# Nanobody mutations against a gamma-butyrobetaine hydroxylase-like domain

The target is a gamma-butyrobetaine hydroxylase-like N-terminal domain-containing protein.

Target sequence: MTTSTPNVTDLKLKRKSRILEISFDNGEQYQLTCEMLRVYSPSAEVHGHGNPKLVTHKKNVNITRIEPVGNYAVKIVFDDGHDTGLFSWQVLYDLATHQVELWEKYLARLRAEKASREPLIAMNIKYN

Starting nanobody, the first template (numbered sequentially): QVQLVQSGGGLVQAGGSLRLSCAASVRFFSNFNAGWYRQAPGKQRELVADISSDGSTNYADSGKGRFTISRDNAKNTVYLQMNRLKPEDTAVYYCHAKHAYIPGWDAWGQGTQVTVSS

Predicted structure:
Amino acid sequence: MTTSTPNVTDLKLKRKSRILEISFDNGEQYQLTCEMLRVYSPSAEVHGHGNPKLVTHKKNVNITRIEPVGNYAVKIVFDDGHDTGLFSWQVLYDLATHQVELWEKYLARLRAEKASREPLIAMNIKYN
Amino acid sequence: QVQLVQSGGGLVQAGGSLRLSCAASVRFFSNFNAGWYRQAPGKQRELVADISSDGSTNYADSGKGRFTISRDNAKNTVYLQMNRLKPEDTAVYYCHAKHAYIPGWDAWGQGTQVTVSS
Repeated sequence: MTTSTPNVTDLKLKRKSRILEISFDNGEQYQLTCEMLRVYSPSAEVHGHGNPKLVTHKKNVNITRIEPVGNYAVKIVFDDGHDTGLFSWQVLYDLATHQVELWEKYLARLRAEKASREPLIAMNIKYN
Repeated sequence: QVQLVQSGGGLVQAGGSLRLSCAASVRFFSNFNAGWYRQAPGKQRELVADISSDGSTNYADSGKGRFTISRDNAKNTVYLQMNRLKPEDTAVYYCHAKHAYIPGWDAWGQGTQVTVSS
């Protein structure tokens, strides 16, 4: 009864609004903020006991490059230098379909740790 | 919302067996690592067994050789088969699932009582 995750067919980066628009071959389309992608970027270090390092100060982060990896994932490079995130179609679909829940969890953690989304040293990179 | 619903458990005589089940409310459970934990009265919650998204298993010494963790990704379910139960195995058992790739995304089951009488 295993169904395969939908494949990504299109990625459209909206640099001004800092949104990645993702289309899947099942006809579904979603928008994820660059901040959400950065906050939940996959990492080999996920092993830290269910308390990964809290990502902060990324409200204005943008994506500089998206590189295909085989036919199952993309590597997303952010303008803060983060380039280790491998986003499989499964990860993108799970983020897209659960984004409200995940965003609320992130905000709750920020409140609990008295942390901020605001840039510490704001430097916006624009592609107008 | 990810929800984990547990079933199984109950009262059993020493030497008996029980099978615990935990069903997840996600579409693709194969993306999650899962495990079973237990907590006896007055003690901290401790790992019993876990199983990775790739099927790799790990067992705590307390149940090694008697307990078997398995998963059925088509049914979004993880199982704990407990054989040769001892009174020391009496505890509330909790399933836990954590996304293998998305950091900070996990859920706990509601807990199920296992009581092993001598």

All structures and outcomes here are computed predictions, which real binding may not follow.

## Ile102 to Leu

The binder's Ile102, in CDR3, packs against target Tyr40, Val91 and Leu95. Is the Leu version a better binder than the template?

Prediction: No, it is a far poorer binder. No reliable binding pose emerges. Both residues are hydrophobic and equal in size, so this patch probably needs isoleucine's particular branching.

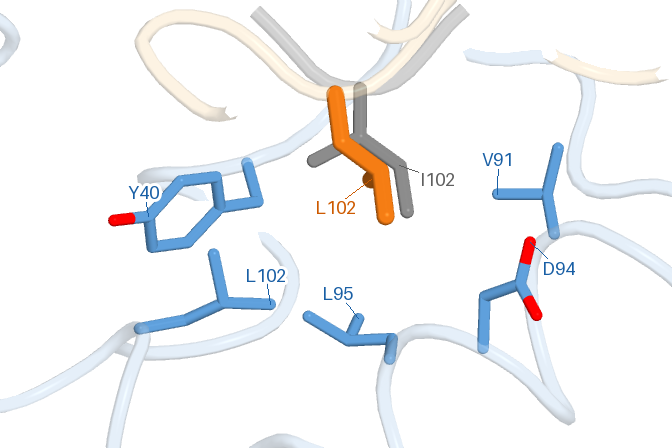
Ile102 to Leu beside target Tyr40, Val91 and Leu95, with the old side chain gray, the new one orange and target residues blue. Only one of the repeated predictions is pictured each time, with dashes for its possible hydrogen bonds; the description keeps to bonds found in a majority of the models.

## Ala34 to Met

The binder's Ala34, in CDR1, makes no lasting target contact. Would one anticipate weaker binding with Met?

Prediction: No, better binding is anticipated, and this design becomes the template. Met34 also stays off the target. Binder Phe28, however, trades target Thr3 and Ser4 for Gln90 and Asp94. Binder Asn31 gains a hydrogen bond to target Gln90, while binder Arg27 loses one to Tyr93. Methionine may act indirectly, by changing how the loop is supported.

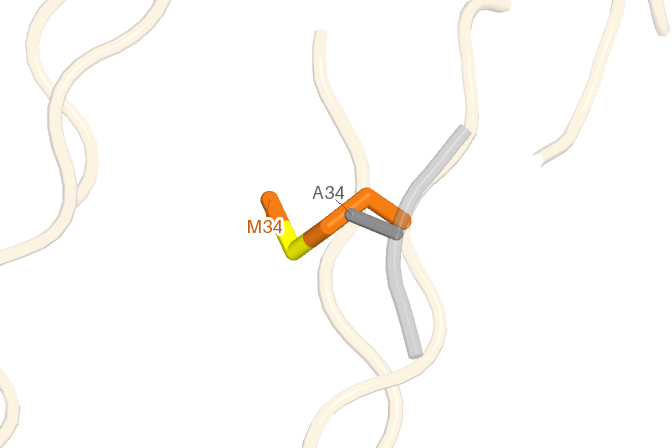
Ala34 to Met, with no target residue near enough to draw.

## Gly104 to Gln

The binder's Gly104, in CDR3, only grazes target Pro52 and Lys105. Does the Gln variant retain, exceed or fall short of the template's binding?

Prediction: It falls far short. Gln104 packs against target Tyr40 and Pro52, but the binder shifts, and its Arg27 and Phe28 lose contacts. Making room for a side chain seems to pull CDR1 out of place.

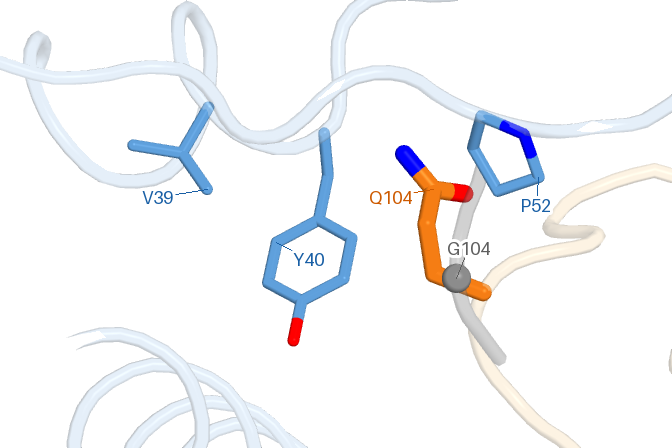
Gly104 to Gln beside target Val39, Tyr40 and Pro52.

## Arg27 to Pro and His99 to Asn

The binder's Arg27, in CDR1, rests against target Tyr93, and its His99, in CDR3, hydrogen-bonds to target Asp94. Do these mutations leave binding better or worse?

Prediction: Much worse. The design has no dependable pose. Proline constrains the backbone, and the shorter asparagine may not reach Asp94; either could be responsible.

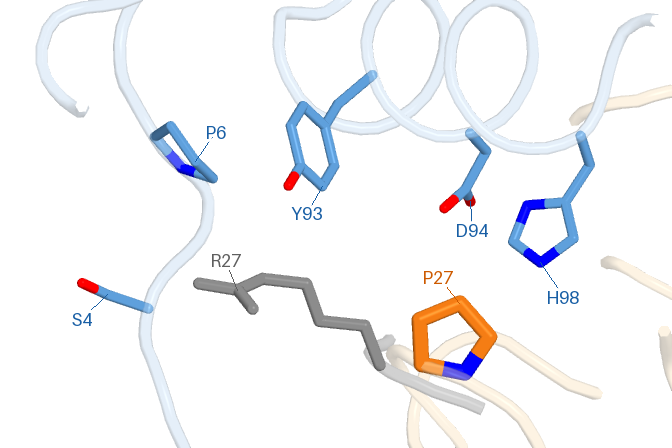
Arg27 to Pro near target Pro6, Tyr93 and Asp94.

## Trp105 to Phe and Asp106 to Gly

In CDR3, the binder's Trp105 packs against target Asp94, His98 and Leu102 and hydrogen-bonds to Glu101. Binder Asp106 brushes target Lys105. Hypothetically, would this pair weaken or strengthen binding?

Prediction: It would weaken it. Phe105 keeps the packing but cannot form the hydrogen bond. The Gly106 backbone bonds to target Lys105, and binder Arg27 regains its bond to Tyr93. The cost could lie in the missing Glu101 bond, the lost negative charge near lysine or a looser loop.

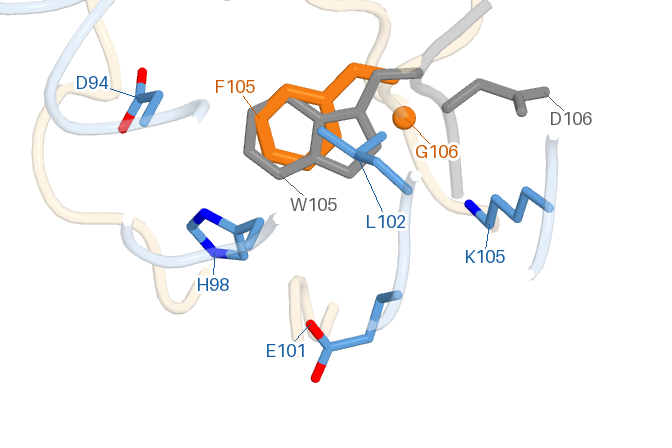
Trp105 to Phe and Asp106 to Gly near target His98, Glu101, Leu102 and Lys105.

## Ser30 to Lys and Asp50 to Asn

The binder's Ser30, in CDR1, lightly touches target Thr2, as its Asp50, in CDR2, does target His49. Is this version a better binder than the template?

Prediction: No, it is much poorer. No convincing pose is found, which such faint contacts do not explain. Both mutations make the binder more positive, but their effects cannot be separated.

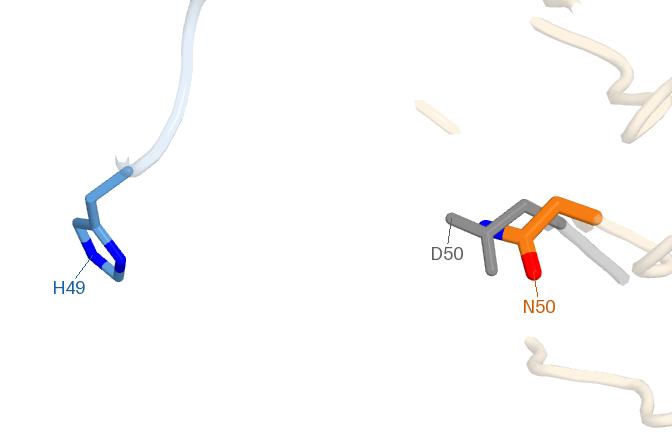
Asp50 to Asn beside target His49.

## Arg27 to Trp and Trp105 to Gln

Binder Arg27 lies against target Tyr93, while binder Trp105 covers target Asp94, His98 and Leu102 and bonds to Glu101. Would one anticipate weaker binding from this pair?

Prediction: Yes, far weaker. The model cannot place the binder with confidence. Losing the aromatic ring at 105 plausibly costs packing, though a bulky, uncharged residue at 27 may also hurt.

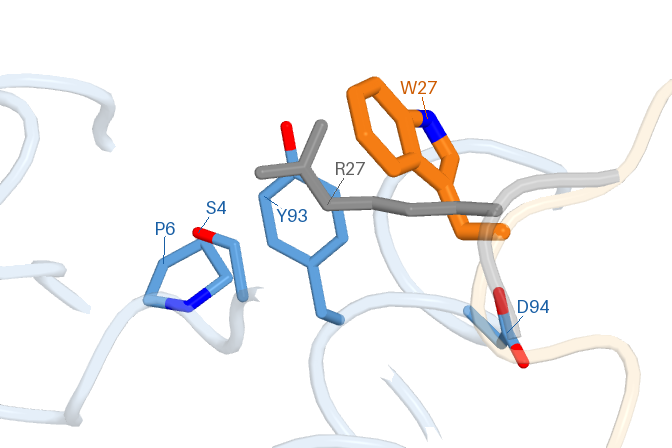
Arg27 to Trp, overlaid on the template's pose, near target Ser4, Pro6 and Tyr93.

## Tyr101 to Phe

The binder's Tyr101, in CDR3, makes glancing contact with target Pro42, Ser43 and Val91. Does the Phe variant retain, exceed or fall short of the template's binding?

Prediction: It falls short. Phe101 packs against Val91, so the contacts offer no clear explanation. Tyrosine's hydroxyl may suit the partly polar surroundings.

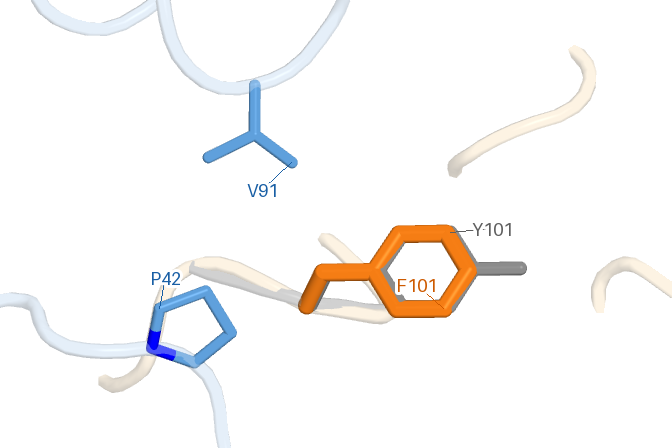
Tyr101 to Phe beside target Pro42 and Val91.

## Asn58 to Asp and Ala100 to Gly

The binder's Asn58, in CDR2, skims target His49, and its Ala100, in CDR3, skims target Glu45. Do these mutations leave binding better or worse?

Prediction: Neither; binding looks about equal, and the template stays. Asp58 makes no lasting contact, and Gly100 still grazes Glu45. The backbone of binder Gln1 gains a hydrogen bond to target His98, while binder Lys98 loses its salt bridge to Glu45. These changes may offset each other.

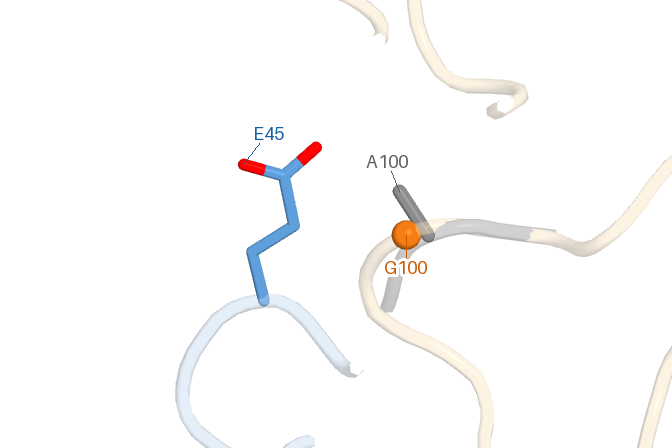
Ala100 to Gly beside target Glu45.

## Tyr101 to His

Binder Tyr101 sits loosely against target Pro42, Ser43 and Val91. Hypothetically, would His weaken or strengthen binding?

Prediction: It would weaken it greatly. No trustworthy pose remains. Histidine's smaller, more polar ring probably covers Pro42 and Val91 poorly. Together with the Phe result, this suggests that both tyrosine's ring and its hydroxyl matter.

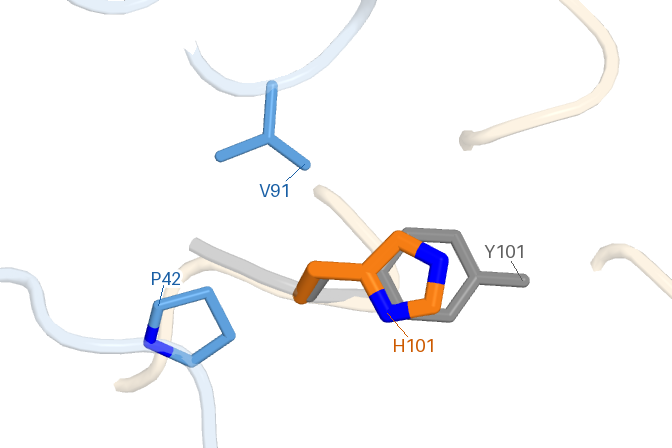
Tyr101 to His, overlaid on the template's pose, beside target Pro42 and Val91.

## Ala100 to Leu

Binder Ala100 has only a faint contact with target Glu45. Is the Leu version a better binder than the template?

Prediction: No, they are on par, and the template is kept. Leu100 has no stable target contact. Binder Val2 gains a backbone hydrogen bond to target Glu101, and binder Ile102 reaches target Leu102. Binder Leu47 and Lys98 lose their contacts with target His49 and Glu45, respectively. Position 100 seems tolerant because it contributes little directly.

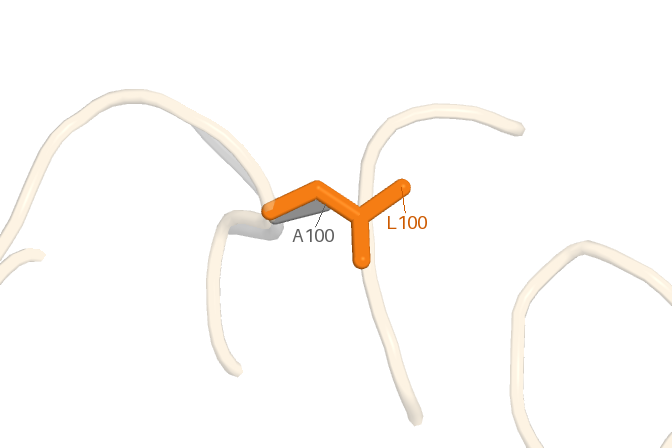
Ala100 to Leu, with no target residue near enough to draw.

## Asp50 to Tyr and Pro103 to Glu

Binder Asp50 grazes target His49, and binder Pro103, in CDR3, packs against target Tyr40 and Pro52. Would one anticipate weaker binding from this pair?

Prediction: Yes, much weaker. The binder finds no reliable pose. Glutamate likely sacrifices proline's rigidity and puts a charge against nonpolar rings, although Tyr50 may contribute too.

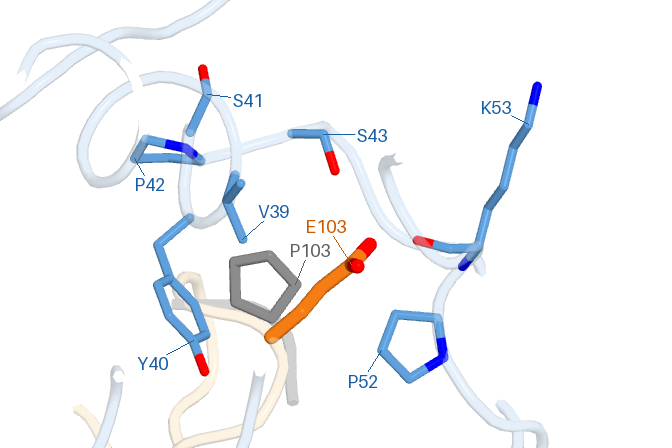
Pro103 to Glu, overlaid on the template's pose, near target Tyr40, Pro42 and Pro52.

## Phe28 to Ile and Trp105 to Phe

The binder's Phe28, in CDR1, packs against target Thr5, Gln90, Tyr93 and Asp94. Binder Trp105 contacts target Asp94, His98, Glu101 and Leu102. Does this variant retain, exceed or fall short of the template's binding?

Prediction: It exceeds it and becomes the template. The pose shifts, with Ile28 lying against target Thr3, Ser4, Thr5 and Tyr93, and Phe105 against His98 and Leu102. Binder Arg27 gains a salt bridge to target Glu28 and a hydrogen bond to Tyr93. The backbone bond to target Glu101 passes from binder Gln1 to Val2. Binder Asn31 loses its bond to target Gln90, and binder Leu47 leaves His49.

The smaller side chains may let the binder settle more closely. Neither earns the credit alone, and Phe105 fared differently when paired with Gly106.

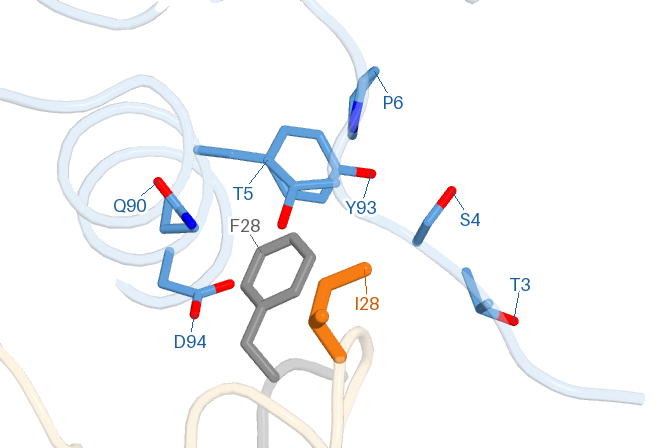
Phe28 to Ile near target Thr3, Ser4, Thr5 and Tyr93.

## Asn31 to Phe and Phe105 to Leu

The binder's Asn31, in CDR1, hydrogen-bonds to target Thr5 and Asp94 and packs against Gln90. Binder Phe105 rests on target His98 and Leu102. Do these mutations leave binding better or worse?

Prediction: Far worse. No credible pose is obtained. Phenylalanine cannot make asparagine's side-chain hydrogen bonds, and leucine offers no flat ring to His98; either loss could account for it.

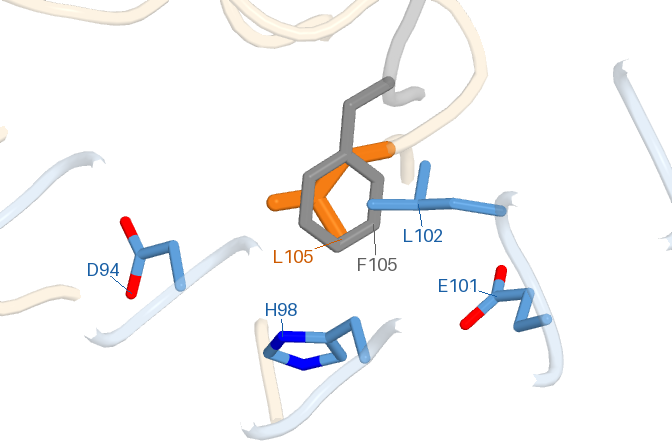
Phe105 to Leu near target His98, Glu101 and Leu102.

## Phe105 to Tyr

Binder Phe105 packs against target His98 and Leu102. Hypothetically, would Tyr weaken or strengthen binding?

Prediction: It would weaken it sharply. Yet Tyr105 keeps that packing and hydrogen-bonds to target His98 and Glu101, while binder Pro103 gains contact with Tyr40. The contacts do not explain the drop, though fitting a hydroxyl at the ring's tip may carry a hidden cost.

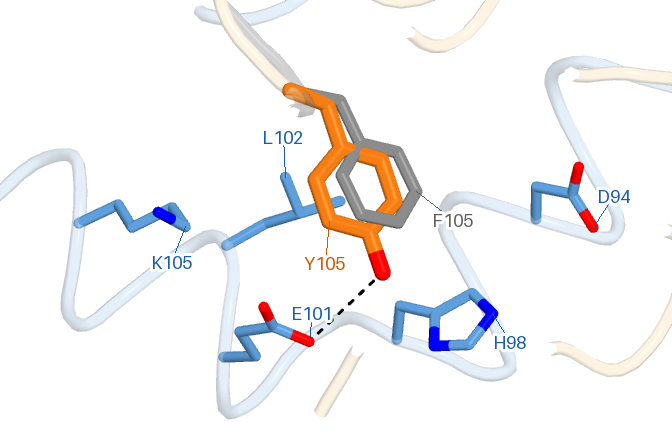
Phe105 to Tyr near target His98, Glu101 and Leu102.

## The final design

The best design carries Phe28 to Ile, Ala34 to Met and Trp105 to Phe. It is predicted to bind far better than the starting nanobody, with a confidently modelled interface.

Final sequence: QVQLVQSGGGLVQAGGSLRLSCAASVRIFSNFNMGWYRQAPGKQRELVADISSDGSTNYADSGKGRFTISRDNAKNTVYLQMNRLKPEDTAVYYCHAKHAYIPGFDAWGQGTQVTVSS

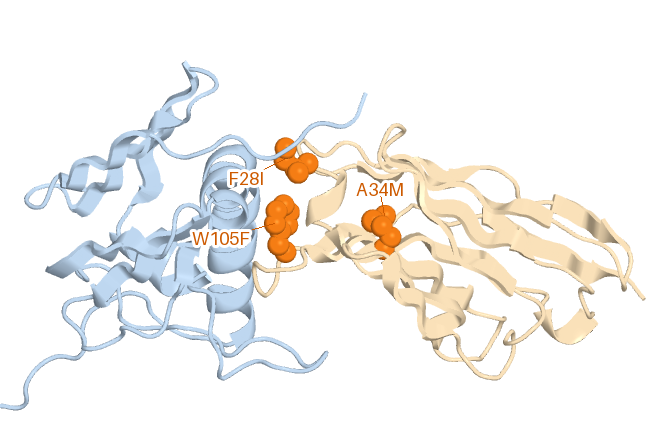
The final complex, with the target pale blue, the binder pale orange and the mutated side chains as orange spheres.

## What this target wants

The predictions favor a binder that covers the target's helical surface from Gln90 to Lys105, with CDR1 reaching the N-terminal loop and CDR3 reaching Tyr40 and Pro52.

In CDR3, they favor Ile102 on target Tyr40, Val91 and Leu95, Tyr101 near Val91, Pro103 against Pro52, and glycine at 104. Binder Phe105 suits target His98 and Leu102 when accompanied by Ile28, which packs against the target's N-terminal loop and Tyr93. Met34 appears to help indirectly.

Polar contacts surround this packing: binder Asn31 and His99 bond to target Asp94, binder Arg27 pairs with Glu28, and binder Asp106 with Lys105. These side chains, like Pro103, are replaced only in paired mutations, so their individual importance is uncertain. Binder positions 58 and 100 look tolerant.

The predictions argue against Leu at 102, Gln at 104, Phe or His at 101, and Tyr at 105. Nonaromatic residues at 105 and replacements for Asp50 also fare badly, though only in pairs. Neither a conservative mutation nor an extra hydrogen bond guarantees better predicted binding.